Mutations in a minibinder against a viral metagenome deaminase-domain protein

The target was a CMP/dCMP-type deaminase domain-containing protein from a viral metagenome.

Target sequence: MEESEEFNRPNWDQYFINIAKLTSERSNCIKRRVGCVIVKDKRILSLGYNGTPANTLNCYQGGCKRCMDQYNESDKIAAKHLDLCMCLHAEENAILFVSKTDLKDSTIYITLIPCISCVKKILQCQIKRVVYINNYSEELDKITIDILKLNNIEIVKCDEF

Starting binder sequence: GLTAERQAILKVLVEELAPDDAPMMLQLLRVYLSEARQNADGSLSPAEKRREIRFLQRQIRIIERAQREHAAQ

Co-folded model of the target and the binder:
């Protein structure tokens, strides 16, 4: 069977990024839903979505006061307590329970370009390739991309199709 | 060259930098400094080049000072 026929079969990046999109639907964060899938040798190693830690209140139920205050805008958050956010990033949750040996040379699929904090974790785990859908900020994203490229990590935006 | 917006972002990232992230940020800033000195794409006037180099050197010094203070603890 020739692969060029109109069988409408997604390529591997499209396949896994769509799984990351589906995963994001479980996010309990009221601000933004992010999904993540880590893959090696065409096999899913892990899934993750952003939200509050296991066995704590969901973000939309008040489990993260920082996110709730920003969502409601009822208190003008002059607060500089960004480190009080209870929500874990999708990348963090996907990495947390997988061994470094398994993560090495894998591809991470993320619905939103990773933040600098998660880039550090990607570097430490020796993940070699990042595929993402949405940009966060034009100039900040350029810094993120530069850091990844300087460390020989490929980064690809999937929505270029 | 670095746009004014990207310089502002870099300044904030340096000000909020966790000690463990210093090597990663220094690597980035040193590459940007090298590119500014070389004027690799030829887009910087002499005045713009000097300003960008001074900005980048200042950010590097902030991080290096913070590293020395952390190591002394």
């Amino acid at each position: 069977m020739e692969e060029s026929e109109e069988f409408n079969r997604p390529n591997w990046d499209q396949y896994f990024i769509n799984i990351a999109k589906l995963t994001s639907e479980r996010s309990n964060c009221i601000k933004r839903r992010v999904g993540c899938v880590i893959v090696k040798d065409k096999r899913i190693l892990s899934l993750g979505y952003n939200g509050t830690p296991a066995n704590t209140l969901n973000c939309y139920q008040g489990g993260c006061k920082r996110c709730m205050d920003q969502y409601n805008e009822s208190d003008k958050i002059a607060a500089k307590h960004l480190d009080l956010c209870m929500c874990l990033h999708a990348e963090e949750n996907a990495i947390l329970f997988v061994s470094k040996t398994d993560l090495k040379d894998s591809t991470i699929y993320i619905t939103l370009i990773p933040c600098i904090s998660c880039v550090k974790k990607i570097l430490q785990c020796q993940i070699k390739r990042v595929v993402y859908i949405n940009n966060y900020s034009e100039e900040l994203d350029k810094i993120t991309i530069d850091i990844l490229k300087l460390n020989n990590i490929e980064i690809v935006k999937c929505d270029e199709f | 060259g670095l746009t004014a917006e990207r310089q502002a972002i870099l300044k904030v990232l340096v000000e909020e930098l966790a000690p463990d992230d210093a090597p990663m940020m220094l690597q980035l800033l040193r590459v940007y400094l090298s590119e500014a000195r070389q004027n690799a794409d030829g887009s910087l006037s002499p005045a713009e080049k000097r300003r960008e180099i001074r900005f980048l050197q200042r950010q590097i010094r902030i991080i290096e000072r913070a590293q020395r203070e952390h190591a002394a603890q």

All structures and binding outcomes described here were computed rather than measured.

Round 1. The R6S + Q27R variant was predicted to bind far more weakly than its parent, the starting design, and was dropped. In binder helix 1, R6 had formed a salt bridge with target E139 and lain against K142 and I143. In helix 2, Q27 had hydrogen-bonded to target N151. The variant could not be placed reliably, so its contacts were unknown.

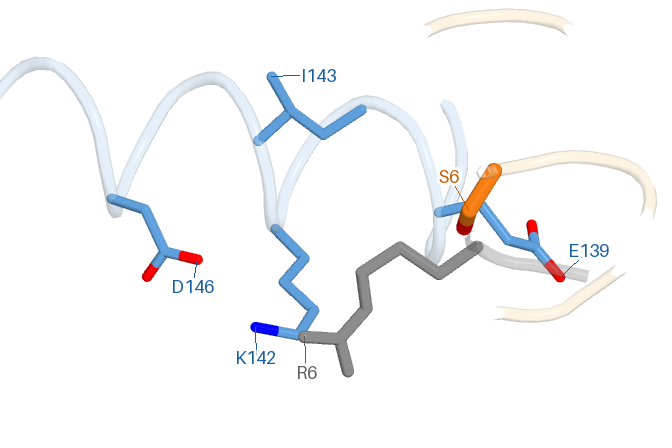
Binder mutation R6S, with the old side chain in gray, the new one in orange, and target E139, K142, I143 and D146 in blue. In every panel, a dashed line is a polar contact in that particular model; the text follows the consensus of the predictions, so the two can differ.

Round 2. The L13V + Q27S variant was expected to lose affinity and was not kept. Binder L13 had rested on target I143, whereas V13 only grazed I116. Binder S27 lost the hydrogen bond to target N151 and just reached L150. Both shorter side chains probably spanned the interface less well, despite a new contact between binder L28 and target D146.

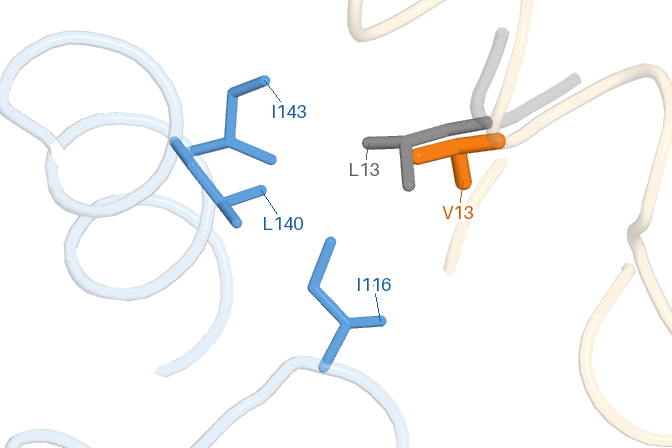
Binder mutation L13V with target I116, L140 and I143.

Round 3. Given E5K + E15D, predicted binding was essentially unaltered, and the parent was retained. Binder K5 kept the contact with target E139 while removing a close pairing of negative charges. Binder position 15 made no lasting contact as either acid, and binder L28 gained contacts with target D146 and L150. These apparently favorable changes brought no net benefit.

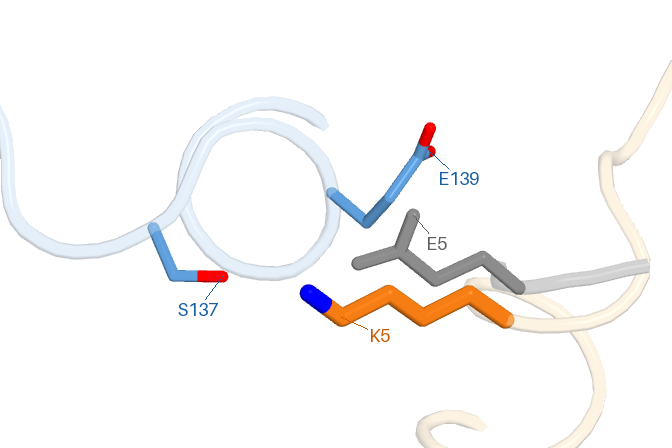
Binder mutation E5K with target S137 and E139.

Round 4. Following E5K + M24F, computed affinity decreased, leaving the parent in place. Binder M24 had touched both L123 and I147 of the target, but F24 touched only L123. Binder K5 again lay against target E139. Since E5K had been tolerated in round 3, the likelier cause was a rigid ring fitting this nonpolar patch less well than flexible methionine.

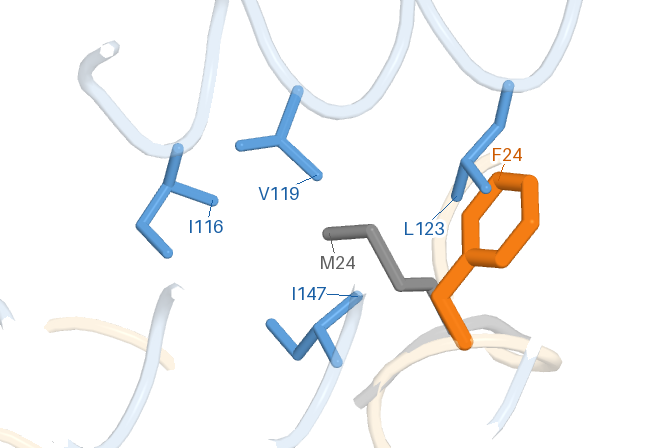
Binder mutation M24F with target I116, V119, L123 and I147.

Round 5. The binder bearing L10F + Y32W was predicted to engage the target far less tightly than the parent and was discarded. Binder L10 had contacted target I143, and binder Y32 had leaned on and hydrogen-bonded to target D146. No dependable binding geometry emerged. Added bulk or loss of the tyrosine hydroxyl could have been responsible.

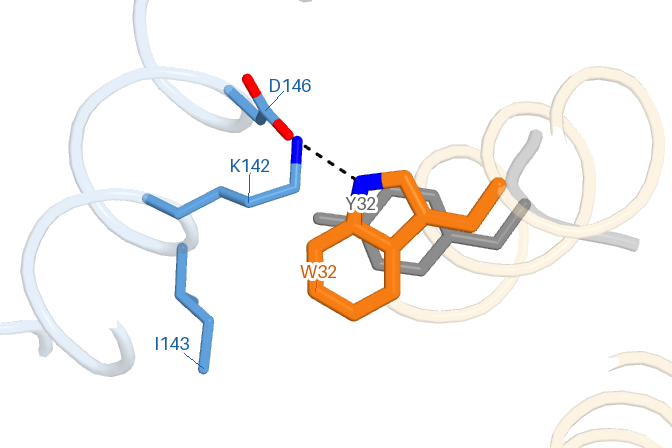
Binder mutation Y32W with target K142, I143 and D146.

Round 6. Judged against the parent, I9T + L13F greatly diminished modelled binding and was not adopted. Binder I9 had sat against target E139, L140 and I143, with binder L13 also on I143. The variant's placement was uncertain. Smaller, more polar threonine may have covered this surface poorly, but its effect could not be separated from that of the phenylalanine.

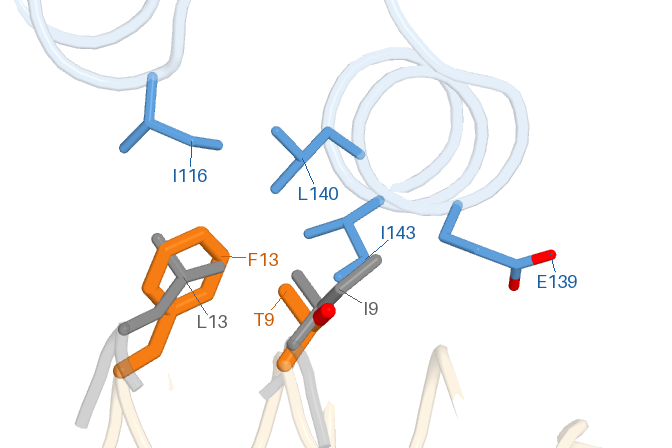
Binder mutations I9T + L13F with target I116, E139, L140 and I143.

Round 7. For E5R + Y32A, the predicted result was a large loss of binding, and the parent stood. Binder E5 had touched target E139, but the new contacts could not be assigned with confidence. Arginine would seem compatible with that acidic neighbor, whereas alanine lacks the ring and hydroxyl that binder Y32 had presented to target D146. Y32A was therefore the more plausible cause, though it was not tested alone.

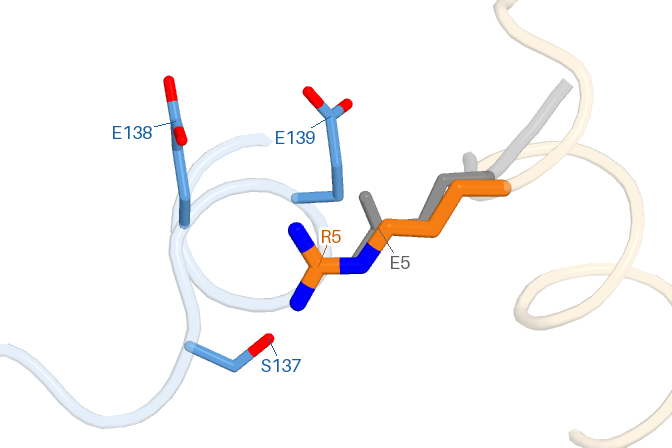
Binder mutation E5R, overlaid on the parent's pose, with target S137, E138 and E139.

Round 8. The R6Y + Q27Y variant was expected to lose much of its affinity and was set aside. No reliable complex was obtained. Tyrosine could not reproduce the salt bridge from binder R6 to target E139, and it may have been too bulky where binder Q27 had met target N151. As in round 1, the two positions could not be told apart.

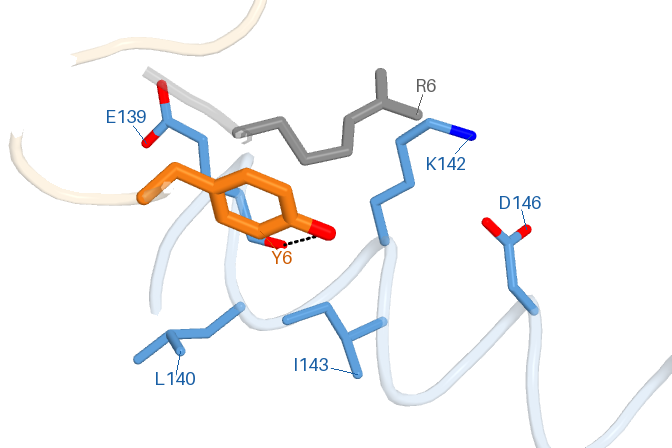
Binder mutation R6Y with target E139, K142, I143 and D146.

Round 9. Given E5K + V31Y, predicted binding improved, and this variant became the parent. Binder K5 stayed against target E139 without the former charge repulsion. Binder Y31 rested on target L150 as valine had, perhaps covering the leucine more fully with its broad ring. The lack of a gain with E5K in round 3 pointed toward V31Y, although a joint effect remained possible.

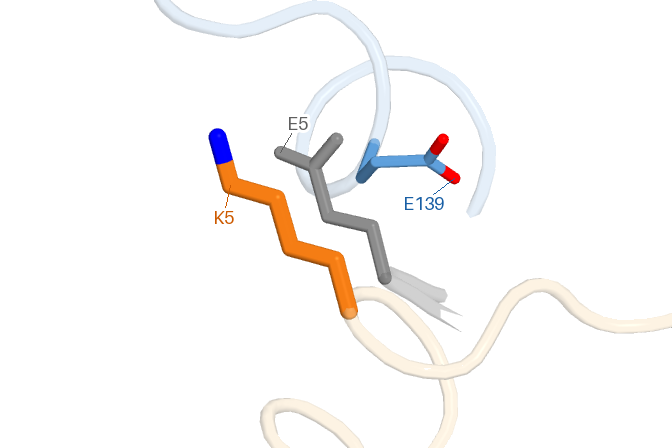
Binder mutation E5K with target E139.

Round 10. Following R6E + I9D, computed affinity fell sharply, and neither mutation was kept. Binder E6 still touched target E139 and K142 but lost the salt bridge and the I143 contact. Binder D9 remained on target L140, left I143 and brought a negative charge close to E139. Binder T3 also lost its hydrogen bond and packing with E139. Repulsion and reduced nonpolar contact probably both contributed.

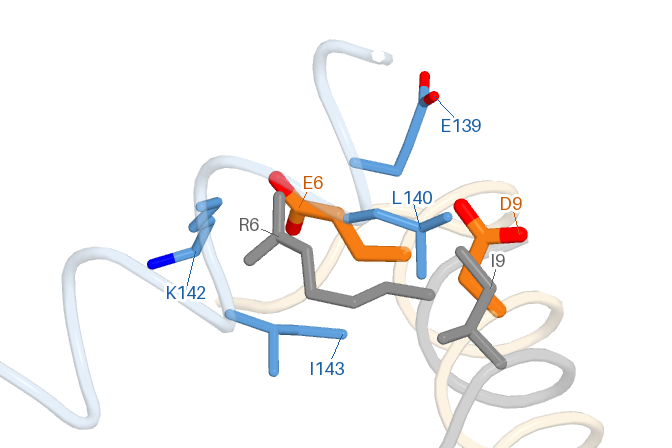
Binder mutations R6E + I9D with target E139, L140, K142 and I143.

Round 11. The binder bearing L13Y + A66R was predicted to engage the target more tightly than the parent, and both mutations were carried forward. In the parent, binder L13 had contacted only target I116, whereas Y13 reached A79, I116 and I143. Binder M24 also gained contact with I116. Position 66, in binder helix 3, had no persistent target contact before or after. Fuller packing of the tyrosine against these nonpolar residues was the likelier explanation, though it was not isolated.

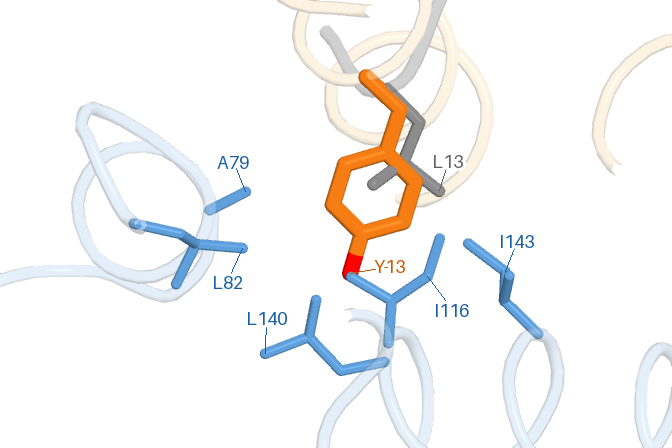
Binder mutation L13Y with target A79, L82, I116, L140 and I143.

Round 12. Judged against the parent, K5N + E16D made no appreciable change in modelled binding and was not adopted. Binder N5 lay against target E139 as lysine had, suggesting that a positive charge was unnecessary there. Binder E16 had touched target K80 and hydrogen-bonded to the H81 backbone. The shorter D16 held neither contact, so these appeared to contribute little.

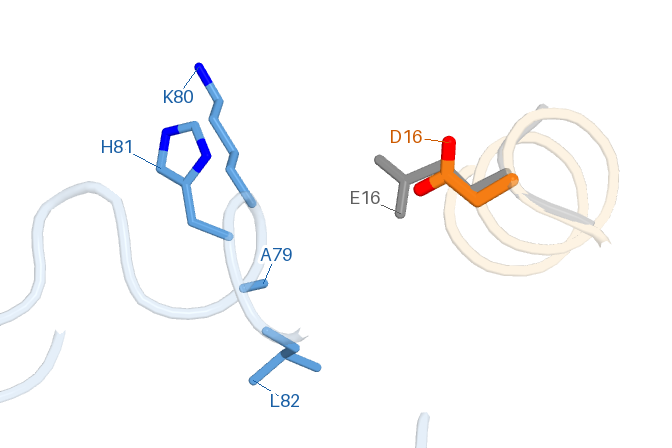
Binder mutation E16D with target A79, K80, H81 and L82.

Round 13. For Q27D + Y32M, the predicted result was a large loss of binding, and the parent was retained. Binder Q27 had rested on target L150 and hydrogen-bonded to its backbone and to N151, while binder Y32 had bonded to target D146. The variant had no well-defined position on the target. Neither new side chain normally donates a hydrogen bond, which may explain the loss.

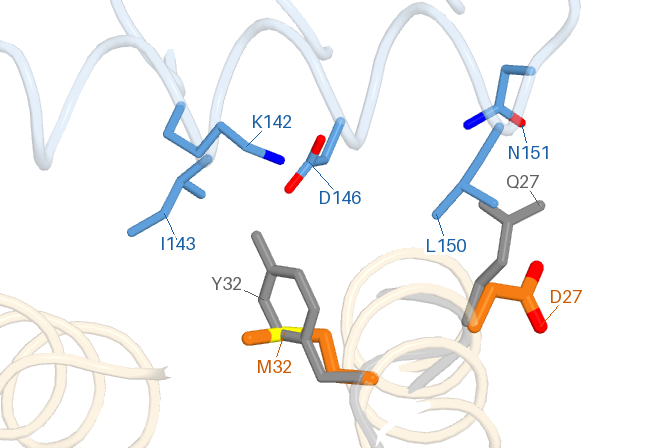
Binder mutations Q27D + Y32M, overlaid on the parent's pose, with target D146, L150 and N151.

Round 14. The R6N + E16S variant was expected to keep roughly the affinity of the parent and did not replace it. Binder N6 gave up the salt bridge and the contacts with target K142 and I143, but touched E139 and hydrogen-bonded to its backbone. Binder S16 lost contact with target K80 and H81, as did binder T3 with E139. The backbone bond and a new contact between binder Y32 and target K142 may have compensated.

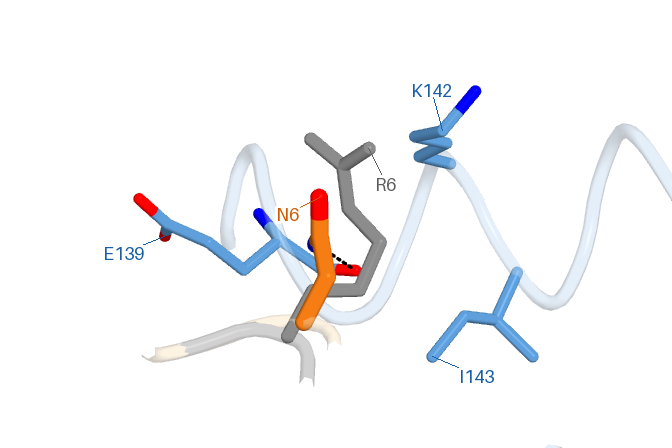
Binder mutation R6N with target E139, K142 and I143.

Round 15. Given R6Q + Y31F, predicted binding was diminished, and the variant was dropped. Binder Q6 kept only packing against target E139, with neither arginine's salt bridge nor asparagine's backbone bond. Binder T3 again left E139. Binder F31 still lay on target L150, so the contacts implicated position 6, although a role for the missing hydroxyl could not be excluded.

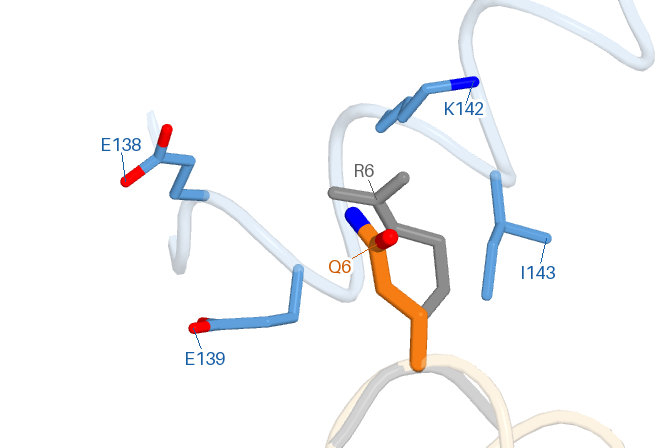
Binder mutation R6Q with target E138, E139, K142 and I143.

Round 16. Following R6K + L10F, computed affinity decreased greatly, and the parent stood. Despite its positive charge, binder K6 only touched target E139 and formed no salt bridge. Binder F10 stayed on target I143, but binder I9 lost that contact and binder T3 lost E139. The ring may have crowded its neighbor away from I143. This would fit round 5, although L10F was never tested alone.

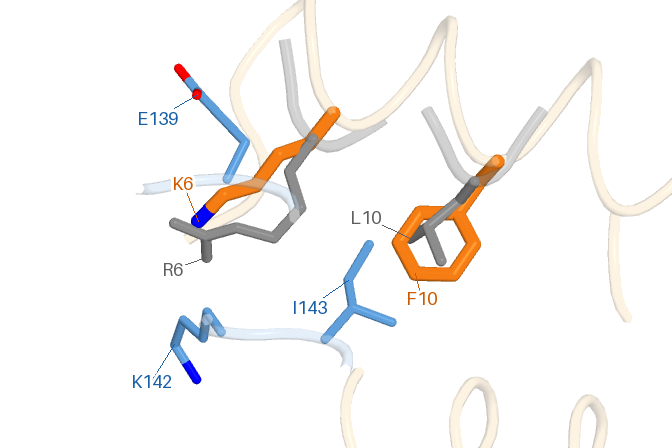
Binder mutations R6K + L10F with target E139, K142 and I143.

The best design came from round 11 and carried E5K + L13Y + V31Y + A66R. It was predicted to bind far better than the starting design, through a confidently modelled interface.

Final binder sequence: GLTAKRQAILKVYVEELAPDDAPMMLQLLRYYLSEARQNADGSLSPAEKRREIRFLQRQIRIIERRQREHAAQ

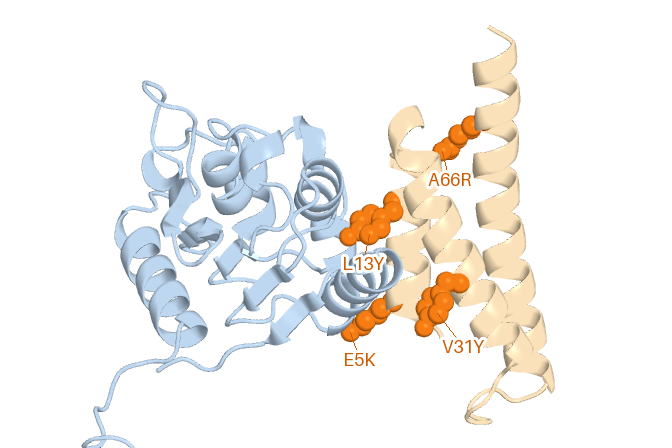
The final complex, with the target in pale blue, the binder in pale orange and the side chains that differ from the start as orange spheres.

Overall, the predictions favored a binder whose first two helices covered the target's nonpolar surface around I116, L140, I143, I147 and L150. On the binder, this meant aliphatic side chains at positions 9, 10 and 28, flexible methionine at 24, and tyrosines at 13 and 31. The favored polar contacts joined binder Q27 to target L150 and N151, and binder Y32 to target D146. Binder position 6 did best with a side chain that bonded to target E139, whether arginine or asparagine. The salt bridge from binder D21 to target K120 was present at start and finish but, like L28, went untested. Binder positions 5, 15 and 16 tolerated some substitution.

The predictions disfavored variants with acids at binder positions 6 and 9, shorter side chains at 9 or 13, phenylalanine at 10 or 24, or any of the tested replacements for Q27 and Y32. Because every round paired two mutations, these preferences for single positions remained inferences.